Scientist: The target is the NPC intracellular cholesterol transporter 2-like protein of Leptopilina. Its site is a patch of strands and loops, and our binder is an antibody Fv, numbered sequentially along each chain.

The target sequence is: MKHLAIVFSIFLFINVSQSTPFKECNKGQRPPTNLRINGCEDFPCKIYRGKNITAEWDFIVNAPTKALTPKVTAYVLETSVVYPFAQKNACDTLINGECPLSKGDEVTYSLNMPVLSAYPKIKLSIQFEFFDDNGNVQVCFIVPSKVV

The starting design is: VH: QVQLQQSDAELVKPGASVKISCKASGYTFTSYQMHWAKQKPEQGLEWIGYIAPKSGTTKYNEKFKGKATLTADKSSSTAYMQLNSLTSEDSAVYFCKRTFQPHWGQGTTLTVSS VL: DIQMTQSPASLSVSVGETVTITCRASENNNLLFAWYQQKQGKSPQLLVYAADLLLDGVPSRFSGSGSGTQYSLKINSLQSEDFGSYYCQHSTDNAWTFGGGTRLEIK

Predicted complex (target, then binder):
Amino acid sequence: MKHLAIVFSIFLFINVSQSTPFKECNKGQRPPTNLRINGCEDFPCKIYRGKNITAEWDFIVNAPTKALTPKVTAYVLETSVVYPFAQKNACDTLINGECPLSKGDEVTYSLNMPVLSAYPKIKLSIQFEFFDDNGNVQVCFIVPSKVV
Amino acid sequence: QVQLQQSDAELVKPGASVKISCKASGYTFTSYQMHWAKQKPEQGLEWIGYIAPKSGTTKYNEKFKGKATLTADKSSSTAYMQLNSLTSEDSAVYFCKRTFQPHWGQGTTLTVSS
Amino acid sequence: DIQMTQSPASLSVSVGETVTITCRASENNNLLFAWYQQKQGKSPQLLVYAADLLLDGVPSRFSGSGSGTQYSLKINSLQSEDFGSYYCQHSTDNAWTFGGGTRLEIK
């Protein structure tokens, strides 16, 4: 039995993305079927300043659409702000699936975004939404998080 | 530590204008909205509006459009609220409140008296 | 425009009693629903946010609940320092609406 095979098994297991827990959005909008935020296995999801955050989520398309418009909302205490998310069309980083989308398509979205060192160390809830061409929500979820 | 220091109490005559200040410290002023609220003596709170200091974007409660004008000076980290055409109904304590933290300014009492 | 109905407007109770204050909001957004305490001559103090989350440092005898259009603040085993005014708050599109307030007085 070779030393390399054991080391590869340990590295592969360590590098496997785990399912990340999330909360459903409060109006019952359709959740993802799975969420994988790198380094996030429990609430609160730690978000490290000065590093990129990477994530994927799978969802089932509920209506035809040519585009997916992201909206990211931060909830802190009694108020919220819409985060200025750089990507305008989430179709651009689908890693399973391609726009235009049809009802019933199973797709995977890929996120890679910087977390600036100047961000405050706070607890927040982050809501991710994708809107279709008709302004309806295709997928929504909430991640209780802590910026560290 | 976040601090919001409001200007001193004002006694003014009807028809005048007043400018109330809220000086912010302990954080990056341009990163958060500043909200304003009114409280008449022995009464409840009313939301006036907010300003986003970075862009200058404002939003007002419809009741206060034309009455209140919100501005911000990035160089002094100070938010301002101007109240125009004052009447006795404008006599109140006015508070500023930054988003994303629980602290309110200490309040500025405005008395409009002939 | 959000309509907020807070009740009761005033309540006279003794130390040690349990108090419930309610708000009805015309619109659902429990993530942006909050409760404040205000002492005479002081600024409002946040107690509860997101309908049911206690701000750090607020005693555990306070609790918030509710979803949809109905929300409550409960104070168990009321203490002398709990007397004062209470306000609910709802936020939509960064616009705030306050309830009419509840004055909690010693019986």
């Amino acid at each position: 039995m070779k030393h390399l095979a054991i080391v590869f098994s340990i590295f592969l297991f360590i590098n496997v993305s785990q399912s990340t827990p999330f909360k459903e959005c409060n109006k019952g909008q359709r959740p993802p079927t799975n969420l994988r935020i790198n380094g996030c296995e429990d609430f609160p999801c730690k978000i490290y300043r000065g590093k990129n955050i990477t994530a994927e989520w799978d969802f089932i398309v509920n209506a035809p659409t040519k585009a997916l418009t992201p909206k990211v909302t931060a909830y802190v205490l009694e108020t919220s702000v819409v985060y200025p998310f750089a990507q305008k069309n989430a179709c651009d980083t689908l890693i399973n699936g391609e726009c235009p989308l049809s009802k019933g398509d199973e797709v995977t979205y890929s996120l890679n975004m910087p977390v600036l060192s100047a961000y405050p160390k706070i607890k927040l809830s982050i809501q991710f939404e994708f809107f279709d061409d008709n302004g309806n929500v295709q997928v929504c979820f909430i991640v209780p998080s802590k910026v560290v | 530590q976040v601090q919001l220091q409001q200007s001193d109490a004002e006694l003014v005559k009807p028809g005048a204008s007043v400018k109330i200040s809220c000086k912010a410290s302990g954080y990056t002023f341009t990163s958060y909205q500043m909200h304003w609220a009114k409280q008449k003596p022995e009464q409840g709170l009313e939301w006036i509006g907010y300003i986003a200091p970075k862009s200058g974007t404002t939003k007002y409660n419809e009741k206060f459009k034309g009455k209140a004008t919100l501005t911000a000076d990035k160089s002094s980290s100070t938010a301002y609220m101007q109240l125009n055409s004052l009447t006795s109904e404008d006599s109140a304590v006015y508070f500023c409140k930054r988003t994303f933290q629980p602290h309110w300014g200490q309040g500025t009492t405005l008395t409009v008296s002939s | 425009d959000i309509q907020m109905t807070q009740s009761p407007a005033s309540l006279s109770v003794s130390v040690g009693e349990t108090v419930t204050i309610t708000c009805r909001a015309s619109e659902n957004n429990n993530l942006l629903f909050a409760w404040y305490q205000q002492k005479q001559g002081k600024s409002p103090q946040l107690l509860v946010y997101a309908a049911d989350l206690l701000l750090d440092g607020v005693p555990s005898r306070f609790s918030g609940s509710g979803s949809g259009t109905q929300y409550s603040l409960k104070i168990n085993s009321l203490q002398s320092e709990d007397f004062g005014s209470y306000y609910c708050q709802h936020s939509t599109d960064n616009a705030w609406t306050f309830g009419g307030g509840t004055r909690l007085e010693i019986k």

Colleague: Every structure and outcome here comes from prediction, with no affinity measured. The site centres on target Tyr75 to Ser80. At the start, heavy-chain Lys97 forms a salt bridge with target Glu78, while light-chain Leu46 and Tyr49 rest against target Leu77.

Scientist: The first step takes heavy-chain phenylalanine 100 to glycine, with light-chain asparagine 30 to aspartate, leucine 32 to histidine and serine 91 to tyrosine. Would that disrupt predicted binding?

Colleague: No, it enhances predicted binding and becomes the incumbent, the design that further mutations build on. Heavy-chain Gly100 gives up the ring's contacts with target Val76, Thr79 and Val81, and the pose shifts. Light-chain His32 gains a hydrogen bond to target Ser80, light-chain Tyr91 bonds to the backbone of target Leu77, and light-chain Asp30 reaches target Tyr75. The added polar contacts may suit this exposed stretch, but no mutation can be credited alone.

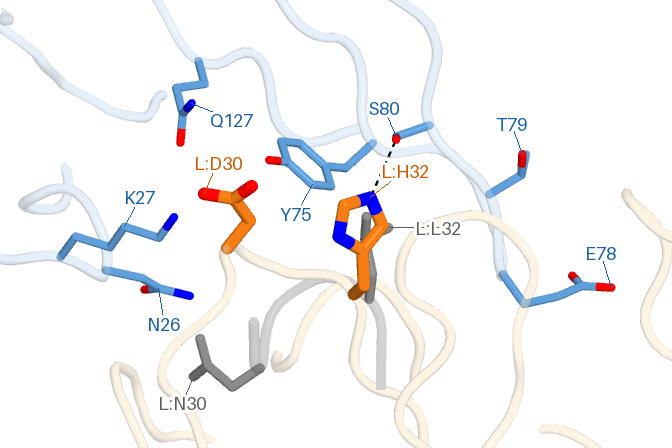
Light-chain leucine 32 to histidine and asparagine 30 to aspartate, old side chains gray and new ones orange, with target residues including Asn26, Tyr75 and Ser80 in blue. These views use one predicted model apiece and draw its polar contacts as dashes; a bond that most other predictions lack is treated as absent in the text.

Scientist: Is the target predicted to be bound less tightly after heavy-chain threonine 99 to tyrosine and glutamine 101 to serine, plus light-chain leucine 55 to glutamate?

Colleague: No, about equally tightly in the prediction, so the incumbent stays. Heavy-chain Tyr99 adds a hydrogen bond to target Thr79, while the other mutated positions hardly engage. Light-chain hydrogen bonds to target Asn26 and Leu77 disappear, perhaps cancelling the gain.

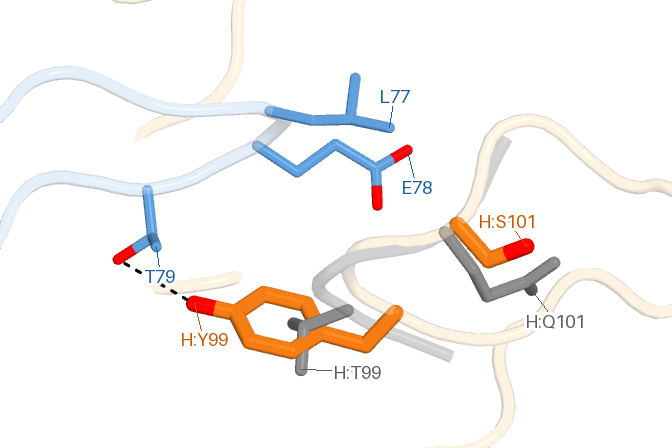
Heavy-chain threonine 99 to tyrosine and glutamine 101 to serine, beside target Leu77, Glu78 and Thr79.

Scientist: What is the expected outcome of heavy-chain threonine 99 to tyrosine with light-chain threonine 92 to histidine and asparagine 94 to leucine?

Colleague: Binding is likely much impaired relative to the incumbent. The tyrosine lies against target Glu78 and Thr79, and neither light-chain position holds the target before or after. Light-chain Asn28 loses touch with target Lys27, which hardly explains so large a drop.

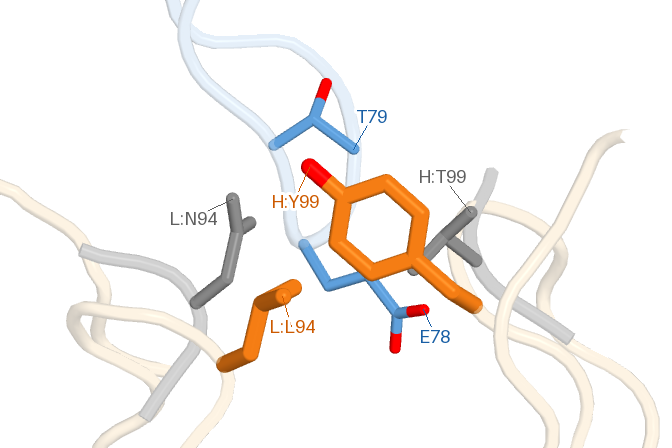
Heavy-chain threonine 99 to tyrosine and light-chain asparagine 94 to leucine, with target Glu78 and Thr79.

Scientist: Would heavy-chain glycine 100 to arginine, with light-chain aspartate 52 to serine, leucine 55 to phenylalanine and asparagine 94 to threonine, disrupt modelled binding?

Colleague: Yes, predicted binding is severely disrupted, and no reliable pose emerges. Serine cannot keep the salt bridge from light-chain Asp52 to target Lys23, and arginine may crowd target Leu77 and Glu78, which the glycine only grazes.

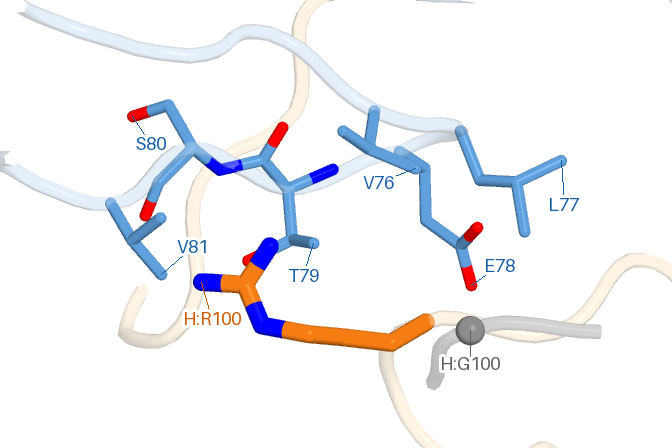
Heavy-chain glycine 100 to arginine, overlaid on the earlier pose beside target Val76 to Val81.

Scientist: Is the hold expected to weaken after heavy-chain arginine 98 to tryptophan, with light-chain leucine 31 to glutamate and tyrosine 49 to histidine?

Colleague: Yes, it is predicted to be far weaker, with the placement uncertain. In the incumbent, light-chain Leu31 touches target Tyr75 and Ile142, a greasy patch that may reject a charge. Light-chain Tyr49 spans target Val76, Leu77 and Lys123, which a smaller ring may cover poorly. Heavy-chain Arg98 has no stable contact to lose.

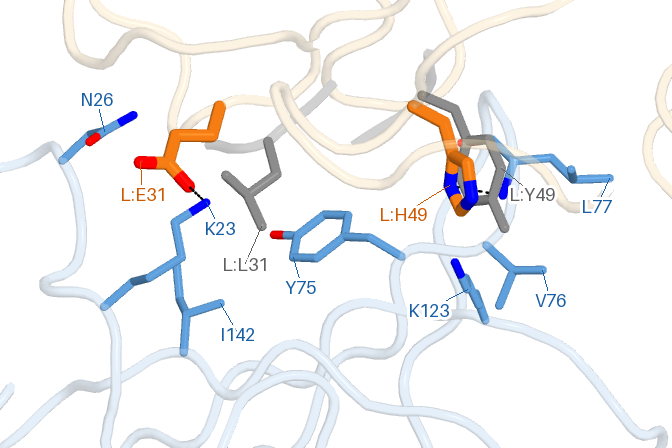
Light-chain tyrosine 49 to histidine and leucine 31 to glutamate, near target Tyr75, Leu77, Lys123 and Ile142.

Scientist: Give me the expected outcome of heavy-chain threonine 57 to serine and glutamine 101 to serine, with light-chain leucine 55 to glutamate.

Colleague: Binding is likely improved, and this becomes the incumbent. The mutated residues make little or no contact, so the effect looks indirect. Light-chain Leu46, Ala50 and Gln89 gain contacts with target Leu77, Tyr75 and Glu78 respectively, though others are lost. The second step shares the last two mutations, so the difference lies in adding heavy-chain Ser57, omitting heavy-chain Tyr99, or both.

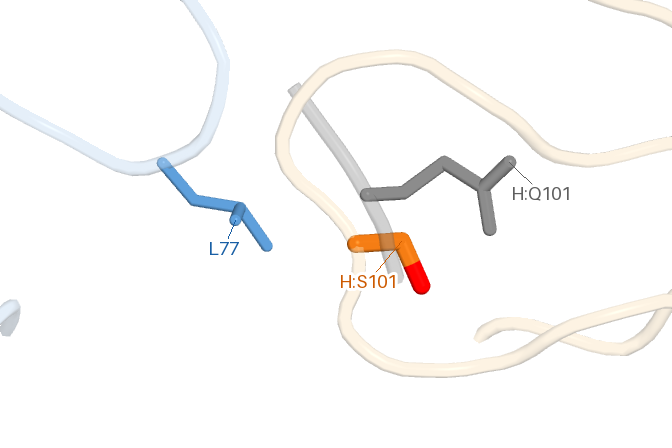
Heavy-chain glutamine 101 to serine, beside target Leu77.

Scientist: Would heavy-chain alanine 52 to aspartate and threonine 99 to tyrosine, with light-chain aspartate 93 to threonine, be expected to disrupt binding?

Colleague: Yes, modelled binding falls sharply. The tyrosine hydrogen-bonds to target Thr79, the new threonine skims that residue, and the new aspartate stays clear. Light-chain Tyr36 and Gln89 lose their hydrogen bonds to target Glu78, and light-chain Tyr91 leaves target Leu77, though these losses need not be the cause.

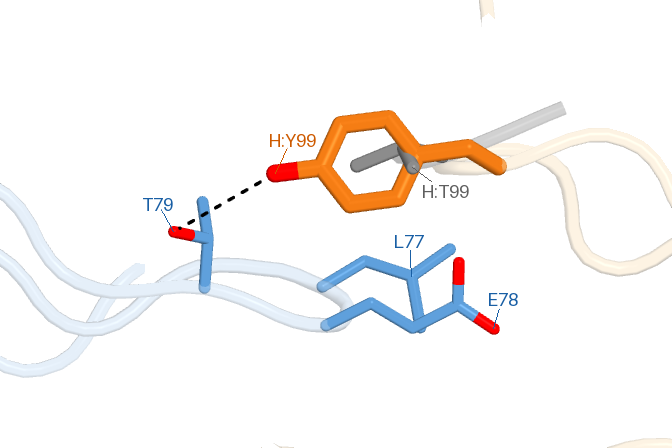
Heavy-chain threonine 99 to tyrosine, beside target Leu77, Glu78 and Thr79.

Scientist: Will computed binding be looser after heavy-chain lysine 97 to arginine, with light-chain leucine 54 to isoleucine and tyrosine 91 to alanine?

Colleague: Yes, far looser by prediction, in a shifted pose. Arginine keeps the salt bridge to target Glu78, but light-chain Ile54 loses a backbone hydrogen bond to target Lys123. Alanine removes the tyrosine's bond to the backbone of target Val76 and its cover over target Leu77 and Glu78, plausibly leaving that loop poorly supported.

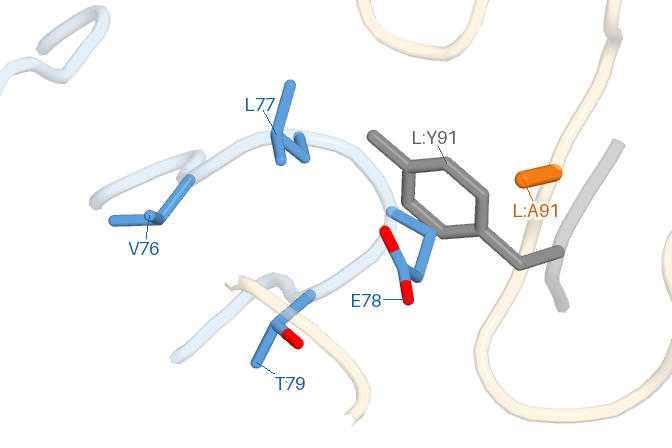
Light-chain tyrosine 91 to alanine, beside target Val76 to Thr79.

Scientist: What should we expect from heavy-chain threonine 99 to tyrosine, with light-chain asparagine 29 to isoleucine and alanine 95 to proline?

Colleague: Predicted binding improves, making this the incumbent. Where threonine only brushes target Glu78, tyrosine lies against both it and target Thr79. Light-chain Asp30 gains a hydrogen bond to target Tyr75, and light-chain His32 and Tyr91 close on target Thr79. The same bonds to target Glu78 vanish as in the seventh step, so their loss alone cannot explain that drop. Neither light-chain mutation touches the target, but they may shape their loops to suit the tyrosine, whose outcomes vary with its companions.

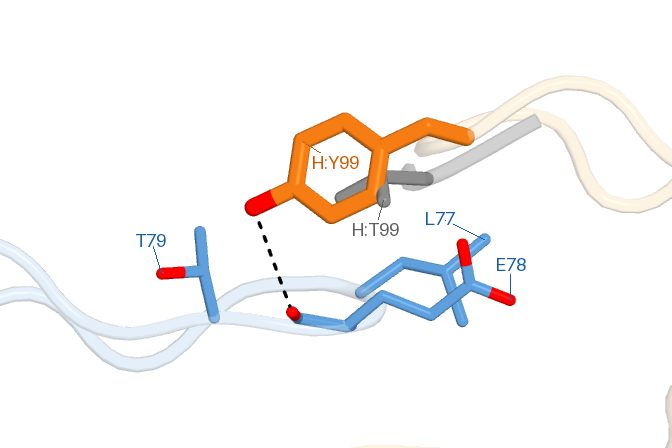
Heavy-chain threonine 99 to tyrosine, with target Leu77, Glu78 and Thr79.

Scientist: Would light-chain aspartate 30 to histidine, leucine 31 to alanine, tyrosine 49 to leucine and aspartate 56 to methionine disrupt modelled binding?

Colleague: Yes, severely in the prediction, which finds no dependable arrangement. The incumbent's light-chain Asp30 and Leu31 hold target Tyr75. Its light-chain Tyr49 bonds to the backbone of target Lys123, while light-chain Asp56 pairs with that lysine's charge. Both anchors probably suffer.

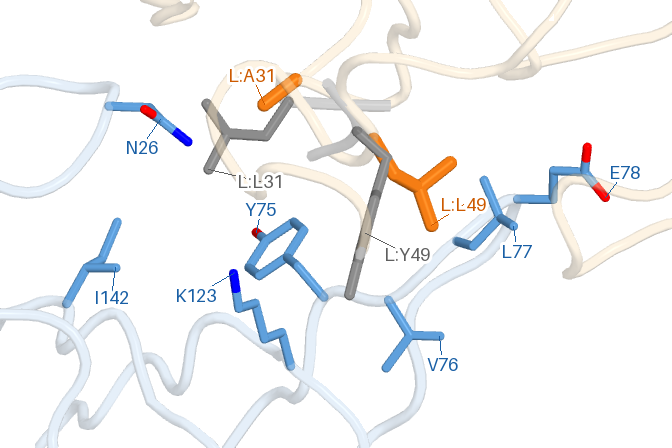
Light-chain tyrosine 49 to leucine and leucine 31 to alanine, overlaid on the earlier pose near target Tyr75, Leu77 and Lys123.

Scientist: Is the target expected to be held less tightly after light-chain aspartate 52 to glutamine, aspartate 56 to tyrosine and tryptophan 96 to histidine?

Colleague: Yes, much less tightly as modelled, with the pose unresolved. Neutral replacements cannot keep the aspartates' salt bridges to target Lys23 and Lys123, and histidine offers target Glu78 less surface than tryptophan. Any of these could contribute.

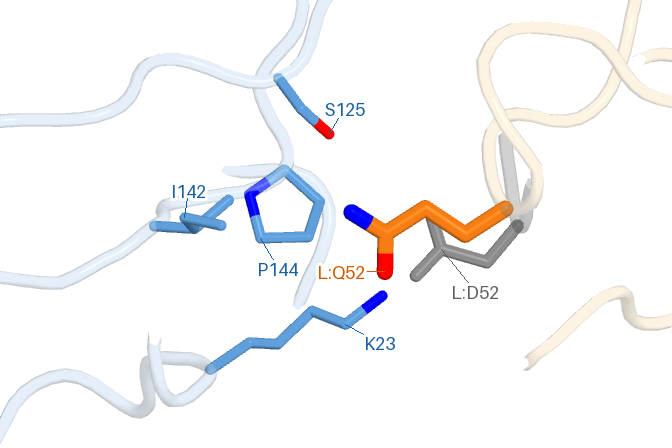
Light-chain aspartate 52 to glutamine, overlaid on the earlier pose near target Lys23, Ser125, Ile142 and Pro144.

Scientist: Tell me the expected outcome of light-chain leucine 31 to valine, tyrosine 49 to asparagine and leucine 53 to glutamine.

Colleague: Binding is likely far poorer, and the complex cannot be placed with confidence. Light-chain Leu53 normally nestles against target Lys123, Leu124 and Pro144, and light-chain Tyr49 against target Val76 and Leu77. Polar amides probably suit these largely nonpolar surfaces badly, and valine may fall short of target Tyr75.

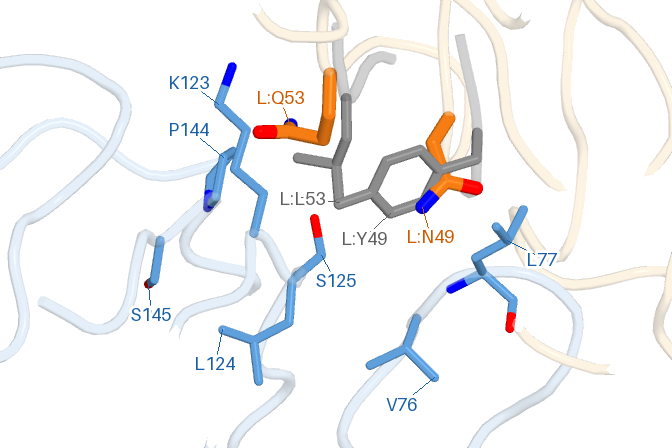
Light-chain leucine 53 to glutamine and tyrosine 49 to asparagine, overlaid on the earlier pose near target Leu77, Lys123, Leu124 and Pro144.

Scientist: Would heavy-chain serine 101 to glutamate, with light-chain aspartate 30 to tyrosine and aspartate 52 to serine, disrupt predicted binding?

Colleague: Yes, computed binding drops steeply, without a trustworthy pose. The mutations remove the side chains that hydrogen-bond to target Asn26 and Tyr75 and pair with target Lys23. The new glutamate may also repel nearby target Glu78.

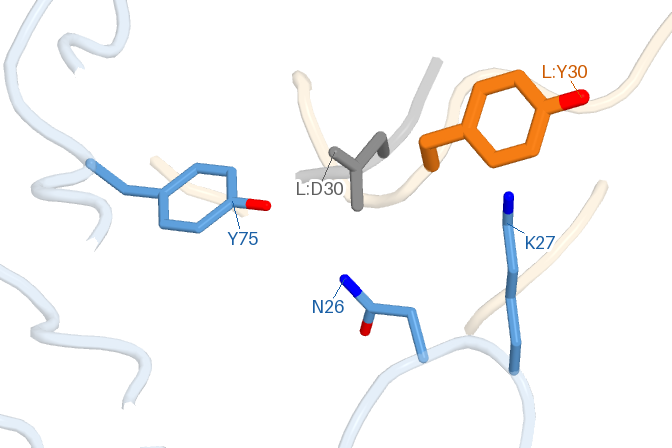
Light-chain aspartate 30 to tyrosine, overlaid on the earlier pose beside target Asn26, Lys27 and Tyr75.

Scientist: Will modelled binding weaken after heavy-chain proline 102 to phenylalanine, with light-chain leucine 53 to serine, leucine 54 to asparagine and tryptophan 96 to arginine?

Colleague: Yes, it is predicted to weaken greatly, and the geometry is uncertain. Serine probably sacrifices the leucine's fit against target Leu124 and Pro144, and asparagine may disturb the backbone bond to target Lys123. Arginine could in principle pair with target Glu78, but it costs the aromatic contact there. The proline only skims target Leu77.

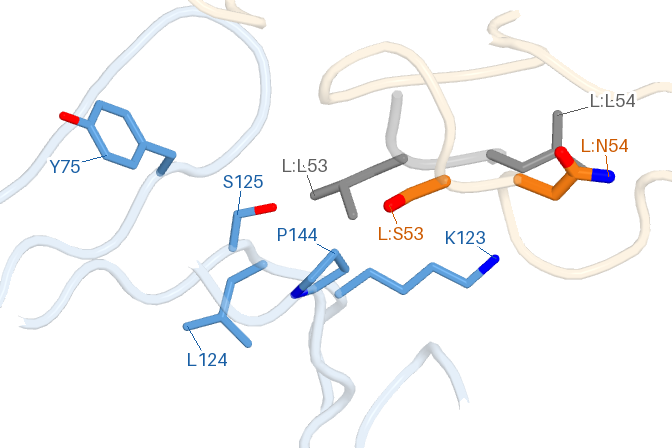
Light-chain leucine 53 to serine and leucine 54 to asparagine, near target Lys123, Leu124 and Pro144.

Scientist: What is expected of heavy-chain arginine 98 to glycine, with light-chain leucine 54 to isoleucine and aspartate 56 to asparagine?

Colleague: Binding is likely much impaired, with no settled pose. Both light-chain positions hold target Lys123 in the incumbent, and asparagine keeps roughly the aspartate's shape without the charge for its salt bridge. The arginine scarcely reaches target Glu78, though glycine might loosen the heavy-chain loop.

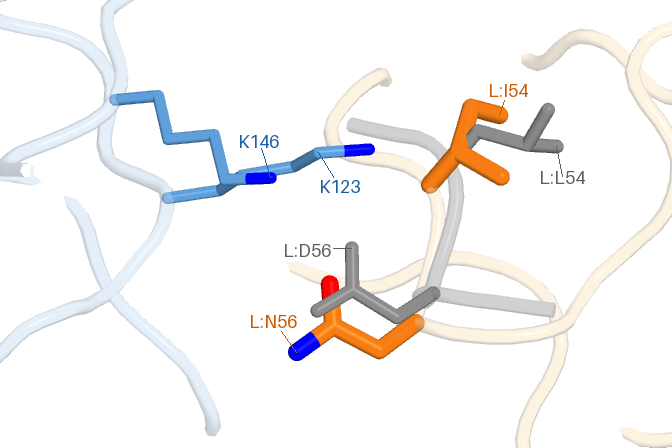
Light-chain aspartate 56 to asparagine and leucine 54 to isoleucine, overlaid on the earlier pose near target Lys123 and Lys146.

Scientist: Would heavy-chain tyrosine 99 to glutamine, with light-chain phenylalanine 33 to leucine, tyrosine 91 to serine and threonine 92 to lysine, be expected to disrupt binding?

Colleague: Yes, predicted binding is far worse, and the antibody shifts. Light-chain Ser91 still bonds to the backbone of target Val76, and light-chain Lys92 reaches target Tyr75 and Ser80. But the tyrosine rings against target Glu78 and Thr79 are gone, and light-chain Asp30 releases target Asn26 and Tyr75. The new contacts apparently cannot compensate.

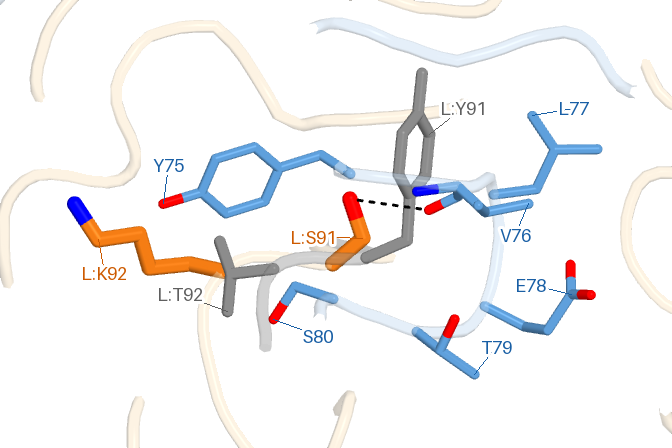
Light-chain tyrosine 91 to serine and threonine 92 to lysine beside target Tyr75 to Ser80, with the old binder overlaid on the new pose.

Scientist: Which design is best overall?

Colleague: The one from the ninth step, which also carries the mutations of the first and sixth. Its predicted binding is far better than the start's, and its interface is modelled confidently.

Its sequence is: VH: QVQLQQSDAELVKPGASVKISCKASGYTFTSYQMHWAKQKPEQGLEWIGYIAPKSGSTKYNEKFKGKATLTADKSSSTAYMQLNSLTSEDSAVYFCKRYGSPHWGQGTTLTVSS VL: DIQMTQSPASLSVSVGETVTITCRASENIDLHFAWYQQKQGKSPQLLVYAADLLEDGVPSRFSGSGSGTQYSLKINSLQSEDFGSYYCQHYTDNPWTFGGGTRLEIK

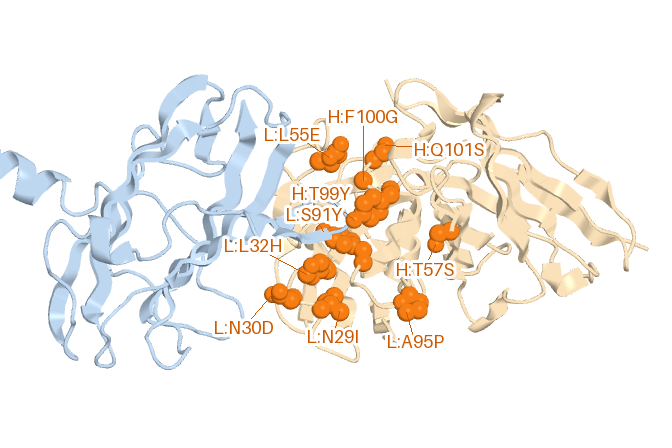
The whole final complex, with the target pale blue, the binder pale orange and side chains that differ from the start as orange spheres.

Scientist: So what does this target want from a binder?

Colleague: The predictions favor surrounding target Leu77, Glu78 and Thr79 with aromatic rings, from light-chain Tyr49, Tyr91 and Trp96, while heavy-chain Lys97 supplies a positive charge. Heavy-chain Tyr99 joins them in the best design, though it is no dependable gain, and small heavy-chain Gly100 bonds through its backbone to target Glu78.

Around that centre, they favor hydrogen-bonding light-chain Asp30 and His32 facing target Asn26, Tyr75 and Ser80. They also favor nonpolar light-chain Leu31 and Leu53, the backbone contact of light-chain Leu54, and acidic light-chain Asp52 and Asp56 opposite target Lys23 and Lys123. Because the mutations come in groups, each preference is an inference, but the predictions argue against shrinking those rings, making those leucines polar or neutralizing those aspartates.